# Nanobody substitutions against a collagen XX domain

The target was a fibronectin type-III domain of the human collagen alpha-1(XX) chain.

Target sequence: SPSQLSMTELPGDAVQLAWVAAAPSGVLVYQITWTPLGEGKAHEISVPGNLGTAVLPGLGRHTEYDVTILAYYRDGARSDPVSLRYTPST

Starting nanobody, numbered sequentially along the chain: QVQLQESGGGLVQAGGSLRLSCTTSGFTFSNIDMSWFRQAPGEEREFVGEIQFFNGLTRYADSVKGRFTISRDNAKNTFYLQMNSLKTEDTAVYYCARFNIRYSNEIDPGAYDPWGQGTQVTVSS

A model of the two together, with the target as the first chain:
Amino acid sequence: SPSQLSMTELPGDAVQLAWVAAAPSGVLVYQITWTPLGEGKAHEISVPGNLGTAVLPGLGRHTEYDVTILAYYRDGARSDPVSLRYTPST
Amino acid sequence: QVQLQESGGGLVQAGGSLRLSCTTSGFTFSNIDMSWFRQAPGEEREFVGEIQFFNGLTRYADSVKGRFTISRDNAKNTFYLQMNSLKTEDTAVYYCARFNIRYSNEIDPGAYDPWGQGTQVTVSS
């Protein structure tokens, strides 16, 4: 699975998620979700497996999210997911 | 609002075929993994098969391999379950559900949200 997840706030209510590439190598796609713990819908994006960062748009201030990433491989295998809880700062 | 809706169930004789549909709304259709489950009376929901969003790969429970096929039609935001060579043991309510990547066990019904309301399939001998 990917590791060492971190979040960096960006202008415009966007946040950058960064991670260390999953082991074993050969990730085709990372799928990332962010889900508010209260009311609201989950959001998802995918990025190519050679990337180690992604920009997550539209996170609401004062809202706690579960942010989850996992890797997909050529044969359809999935890594274990890795999650963190994140609340955008003021 | 996120919604899933199954259709196409009914009564069919053993050996027959049936195609179920699952229409999606409120998702980015091309970014979701979807699964079919079924539930017979008095039993837990059982994994039937899945289709993965990025590569179109499908996976099936052993009990249905070679008889059931999952597909999707992006223009209609619809997933399908083609069921052939039906047996009386296939009688169940069939559900479609979206895989939630927070969980790692894709055959566990707890790894899915939301669910459709289900469609009844009855296979007579």

All structures and binding outcomes here came from a structure prediction model, and none was measured experimentally.

## N31R and Q52R

With N31R in CDR1 and Q52R in CDR2, computed binding went down. In the starting nanobody, N31 made a backbone hydrogen bond to target Q31, while Q52 lay against target Y72 and G76 and hydrogen-bonded to the G76 backbone. The mutant could not be placed reliably. Arginine at 52 may have been too long, or repelled by target R78, but the substitutions were not separated. The starting design remained the baseline.

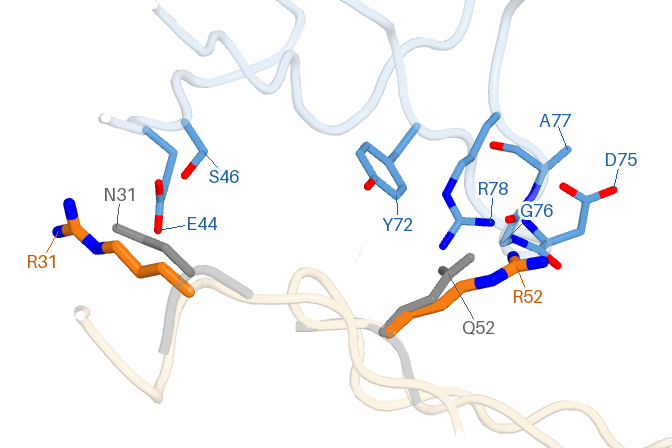
Q52R and N31R laid onto the earlier pose near target E44, Y72, G76 and R78, with old side chains gray, new ones orange and target residues blue. In every panel, a dashed line is a polar contact in that particular model; the text goes by what most predictions agree on, which may be fewer bonds.

## N31S and Q52F

Pairing N31S with Q52F lowered computed binding, and the pair was dropped. No dependable binding geometry emerged. Serine can still make backbone hydrogen bonds, whereas phenylalanine has no side-chain donor for target G76, so Q52F seemed the likelier cause.

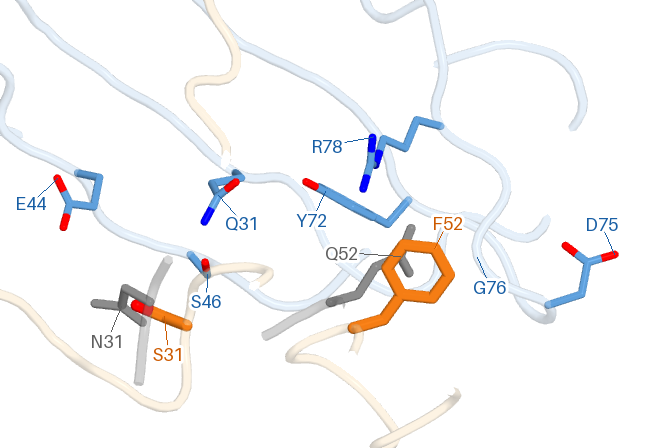
Q52F and N31S near target Q31, E44, Y72 and G76.

## N31I and M34I

Computed binding fell with the CDR1 substitutions N31I and M34I, so neither was kept. The mutant's placement was uncertain. Isoleucine put a branched, nonpolar group where N31 had bonded to target Q31. M34 had made no consistent target contact, so any effect there was probably indirect, perhaps through support of the loop.

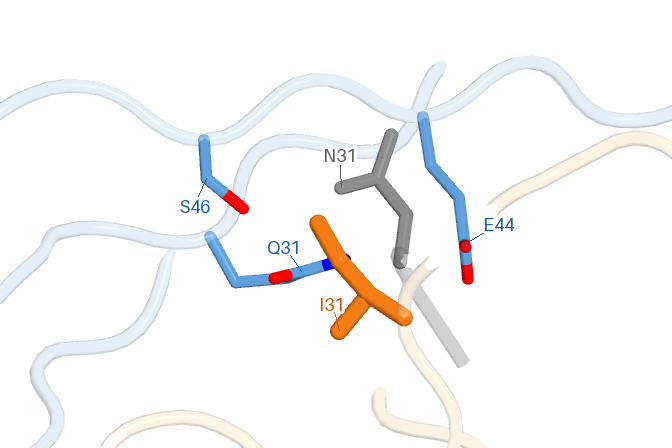
N31I beside target Q31, E44 and S46.

## N31D, D33P and I101V

This mutant combined N31D and D33P in CDR1 with I101V in CDR3, and computed binding went down. In the baseline, D33 formed a salt bridge with target R78 and both touched and hydrogen-bonded to target Y72. I101 covered target strand residues Q31, T33, T68 and L70. Proline cannot supply aspartate's polar bonds, and valine has less reach than isoleucine. Without a reliable mutant complex, no single cause stood out, and the baseline was unchanged.

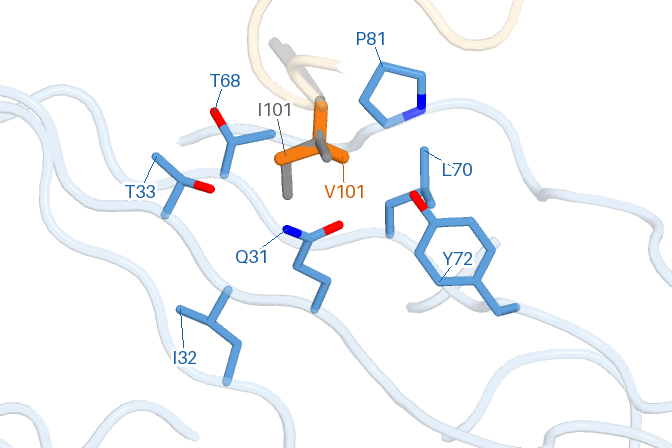
I101V among target Q31, T33, T68 and L70.

## D33E and F54Y

D33E with the CDR2 substitution F54Y reduced computed binding and was set aside. F54 had rested on a hydrophobic patch of target L28, V29 and Y72, and the mutant had no well-defined pose. Although both changes were conservative, the longer acid may have misaligned the bonds to target Y72 and R78, or the added hydroxyl may have suited the patch poorly.

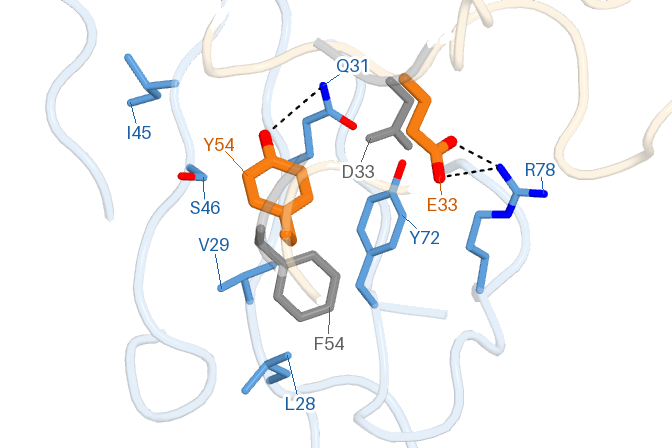
F54Y and D33E near target L28, V29, Y72 and R78.

## F53S, L57V and I101V

Computed binding dropped when F53S and L57V in CDR2 accompanied I101V. F53 had contacted target Q31, S46 and Y72, and L57 had leaned on target D75. All three substitutions shortened a contacting side chain, so lost packing was a plausible explanation, though the new contacts could not be established. The baseline stayed.

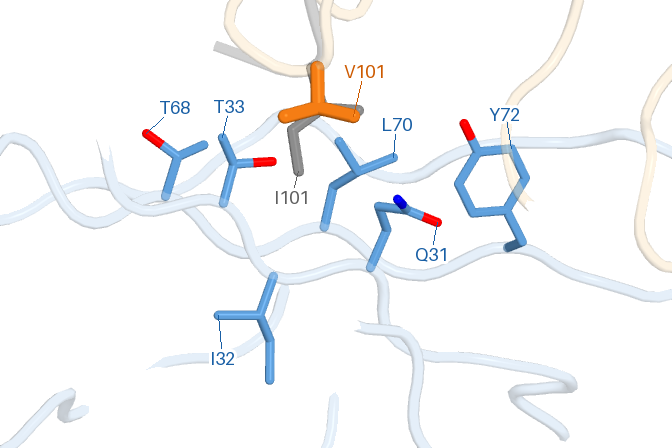
I101V facing target Q31, T33, T68, L70 and Y72.

## I32Y, L57R and D108R

With I32Y in CDR1, L57R in CDR2 and D108R in CDR3, computed binding went up. I32 had only grazed target E44, whereas Y32 packed against it and formed a hydrogen bond. Binder N31 gained the same kinds of contact with E44. R57 preserved the packing on target D75 and added hydrogen bonds to the backbone of target R74 and D75. Position 108 had no stable target contact before or after.

Longer side chains with hydrogen-bond donors apparently reached polar groups that the aliphatic ones could not satisfy, though no substitution was tested alone. This mutant became the baseline.

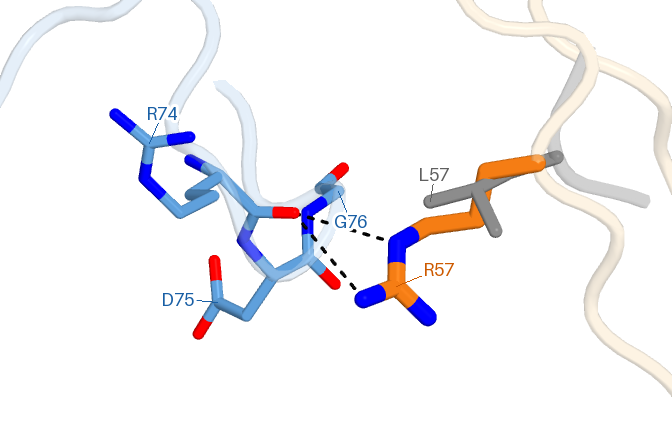
L57R beside target R74, D75 and G76.

## Q52L, R102L and I107L

Q52L, together with R102L and I107L in CDR3, sent computed binding sharply down. R102 had lain against target T35 and D66, forming a salt bridge with the latter, while I107 only brushed target R78. The mutant could not be positioned with confidence and was discarded. Leucine could replace neither that salt bridge nor the hydrogen bond from Q52 to target G76, and both losses may have mattered.

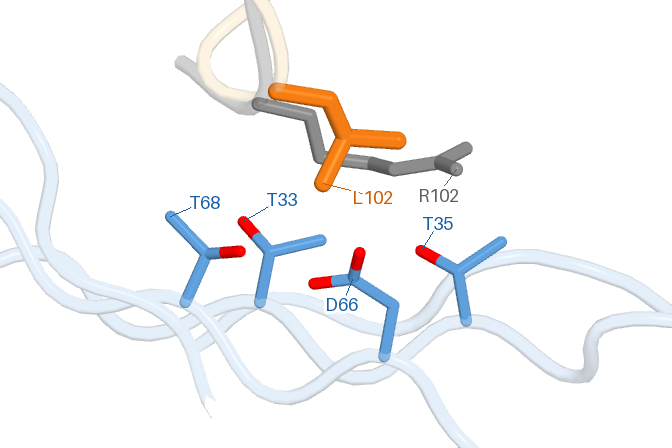
R102L near target T33, T35, D66 and T68.

## Q52N and R102Y

Computed binding declined with Q52N and R102Y, leaving the baseline in place. The shorter N52 held its hydrogen bond to the target G76 backbone but no longer packed on target Y72. Y102 lay on target T33 and A42, and the salt bridge to D66 was gone.

Other contacts shifted too. I101 gained a backbone hydrogen bond to target T33 but left T68 and L70, and F53 lost target S46. Binder Y103 and P109 picked up target D66 and T68, respectively. These gains apparently did not repay the losses.

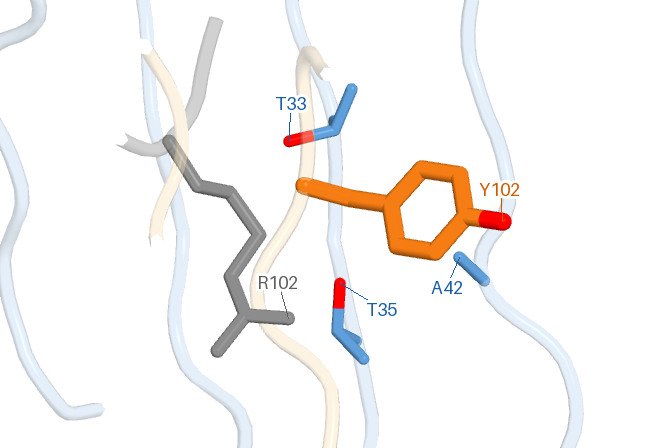
R102Y near target T33, T35 and A42, with the old binder laid onto the new pose.

## T28N and F54M

T28N in CDR1 and F54M left computed binding about level. N28 hydrogen-bonded to target E44, which T28 had scarcely reached, and M54 covered target L28, V29 and Y72 as phenylalanine had. The patch seemed to accept a flexible hydrophobic side chain, although a gain at one position could have masked a loss at the other. Neither was carried forward.

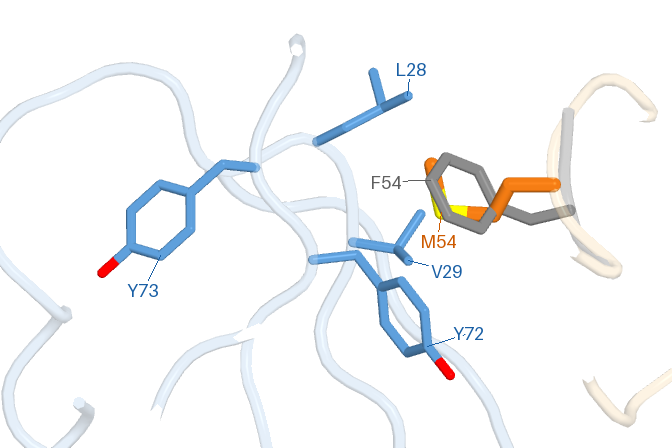
F54M against target L28, V29, Y72 and Y73.

## N55M and R102L

Combining N55M in CDR2 with R102L brought a large fall in computed binding, and the baseline was retained. The predicted complex was unreliable. Because N55 had no regular target contact, the simplest inference was that losing the R102 salt bridge to target D66 hurt, though an effect of methionine could not be excluded.

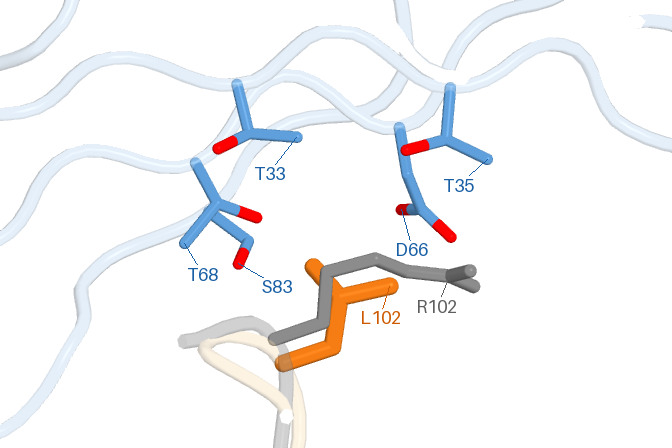
R102L with target T35, D66, T68 and S83.

## F54Y and R102F

Computed binding went far down with F54Y and R102F, and neither was adopted. No trustworthy pose was available to inspect. Like leucine and tyrosine, phenylalanine at 102 offered no positive charge to target D66. F54Y had also appeared in an earlier decline, so a hydroxyl near target L28 and V29 may have contributed.

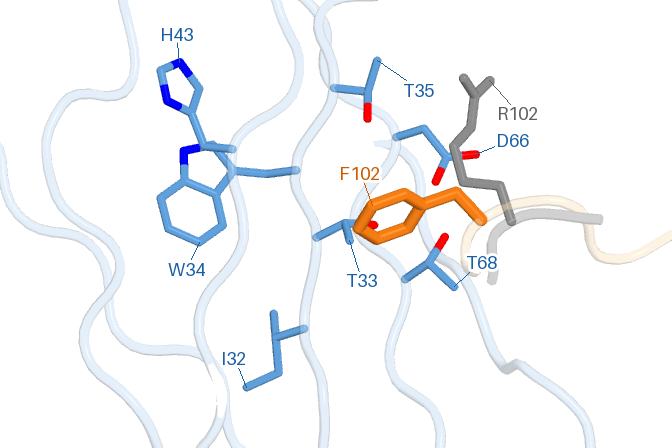
R102F laid onto the earlier pose near target T33, T35, D66 and T68.

## T28R, N55Q and F99W

The mutant carrying T28R, N55Q and the CDR3 substitution F99W showed a steep drop in computed binding. In the baseline, F99 packed against target R78, while T28 and N55 made little or no contact. A larger ring may have crowded R78, the salt-bridge partner of binder D33 and E50, but the mutant's geometry was too uncertain to confirm this. The baseline did not change.

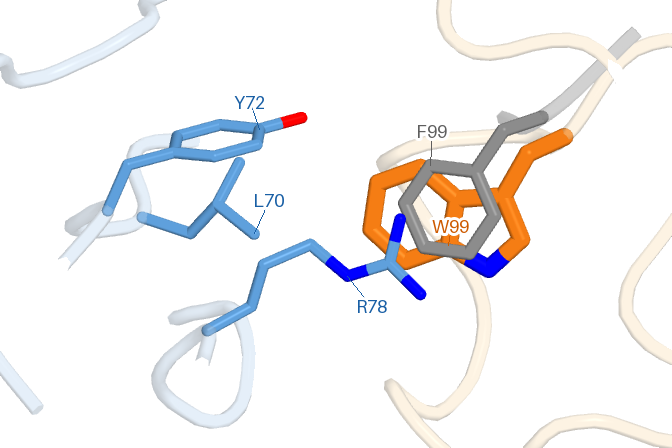
F99W beside target L70, Y72 and R78.

## N31S and N105G

N31S with N105G in CDR3 raised computed binding, and both entered the baseline. S31 kept the backbone hydrogen bond to target Q31 and the packing on target E44, but lost the hydrogen bond to E44. N105 had packed and hydrogen-bonded along target R78, S79 and D80, whereas G105 made only a backbone hydrogen bond to R78.

The contacts did not explain the gain, although glycine may have let the loop adopt a less strained shape. The result also fitted the earlier suspicion of Q52F over N31S, albeit on a different baseline.

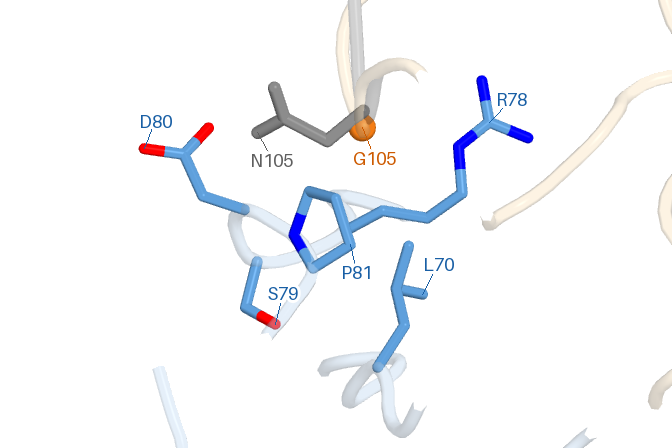
N105G along target R78, S79, D80 and P81.

## T28R, N55V and G105Y

Computed binding fell heavily with T28R, N55V and G105Y, and none was kept. In this baseline, T28 hydrogen-bonded to target E44, N55 skimmed target L28, and G105 made its backbone bond to target R78. The mutant had no credible placement. Tyrosine may have been too bulky where asparagine and glycine had fitted, but T28R, present in another large drop, was also a candidate.

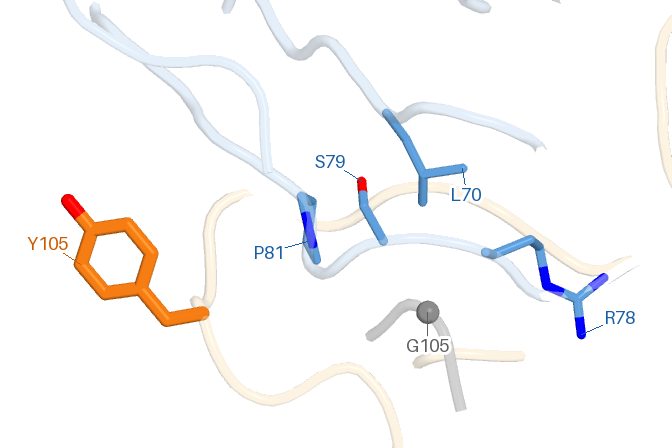
G105Y laid onto the earlier pose near target L70, R78, S79 and P81.

## Y32W and Y103R

Introducing Y32W and the CDR3 substitution Y103R drove computed binding down markedly. W32 lay on target A42, giving up tyrosine's hydrogen bond and packing with target E44. Position 103 made only glancing contact with target P81 as either residue, and R102 gained packing on target T68. Losing E44 was the clearest change and the likelier cause, although Y103R could have affected the loop itself. The baseline was kept.

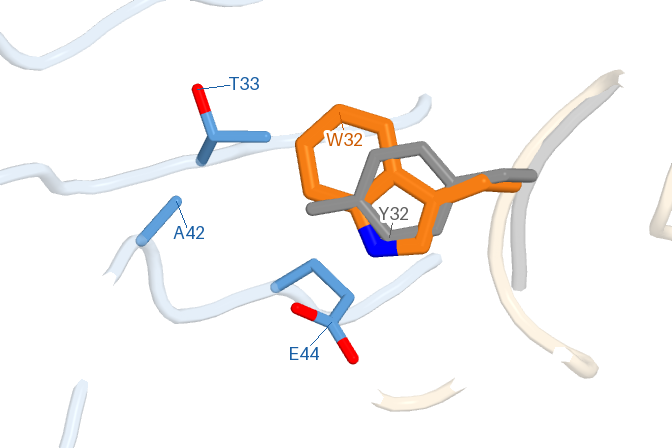
Y32W near target T33, A42 and E44.

## R59Y and I101Y

With R59Y in CDR2 and I101Y, computed binding went up, and the mutant became the baseline. R59 had placed a positive charge close to target R78. The neutral Y59 removed that pairing and rested on target G76. Y101 retained packing on target Q31, T33 and L70, exchanged T68 for Y72, and added a hydrogen bond to Q31.

Elsewhere, R57 gained a hydrogen bond to the target Y73 backbone, F99 reached target L70, and G105 added a backbone hydrogen bond to target D80. Q52 and R57 lost their packing on target G76 and D75, respectively. Relief of charge repulsion and a polar aromatic ring on a mixed surface could both have helped, but their shares were not resolved.

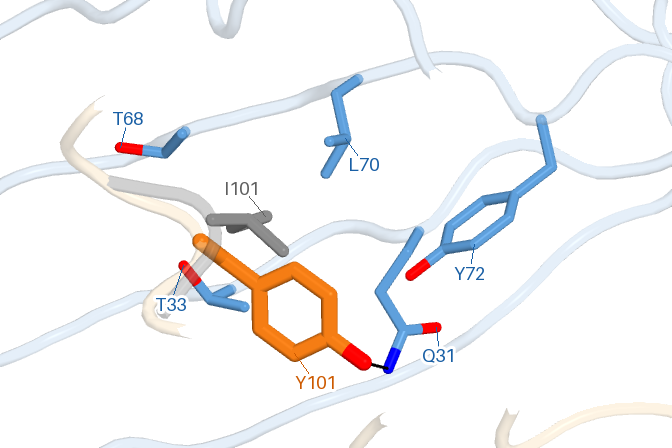
I101Y among target Q31, T33, T68, L70 and Y72.

## The resulting nanobody

The best design overall carried N31S, I32Y, L57R, R59Y, I101Y, N105G and D108R. Its computed binding was far above that of the starting nanobody, and its interface was predicted with confidence.

Final sequence: QVQLQESGGGLVQAGGSLRLSCTTSGFTFSSYDMSWFRQAPGEEREFVGEIQFFNGRTYYADSVKGRFTISRDNAKNTFYLQMNSLKTEDTAVYYCARFNYRYSGEIRPGAYDPWGQGTQVTVSS

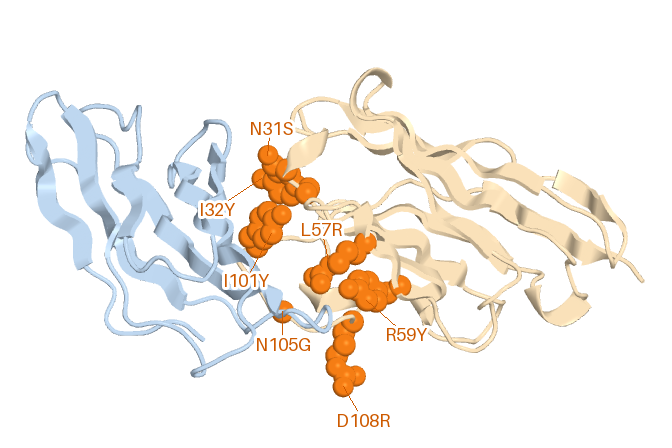
The whole final complex, with the target pale blue, the binder pale orange and side chains that differ from the start as orange spheres.

## What the predictions favored

The modelled interface centered on target Y72 and R78. Binder D33 and E50 supplied acids for R78, F99 packed against it and Y112 hydrogen-bonded to it, while the favored design had neutral tyrosine in place of arginine nearby at 59. Target Y72 and the neighboring strand surface took large hydrophobic side chains: phenylalanine at binder 53, phenylalanine or possibly methionine at 54, and tyrosine at 101, which also bonded to target Q31.

Around this center, the predictions favored specific polar partners: binder Y32 for target E44, R102 for target D66, and Q52 and R57 for the target backbone from Y73 to G76. The small binder residues S31 and G105 sufficed for backbone hydrogen bonds.

The clearest thing to avoid was an uncharged replacement for binder R102, since computed binding fell in every such mutant, usually by a lot. It also fell whenever binder D33 or Q52 was replaced, and in mutants containing T28R, Y32W, F53S, F54Y, F99W, I101V or G105Y. Because substitutions always came in groups, these preferences remained inferences about individual positions.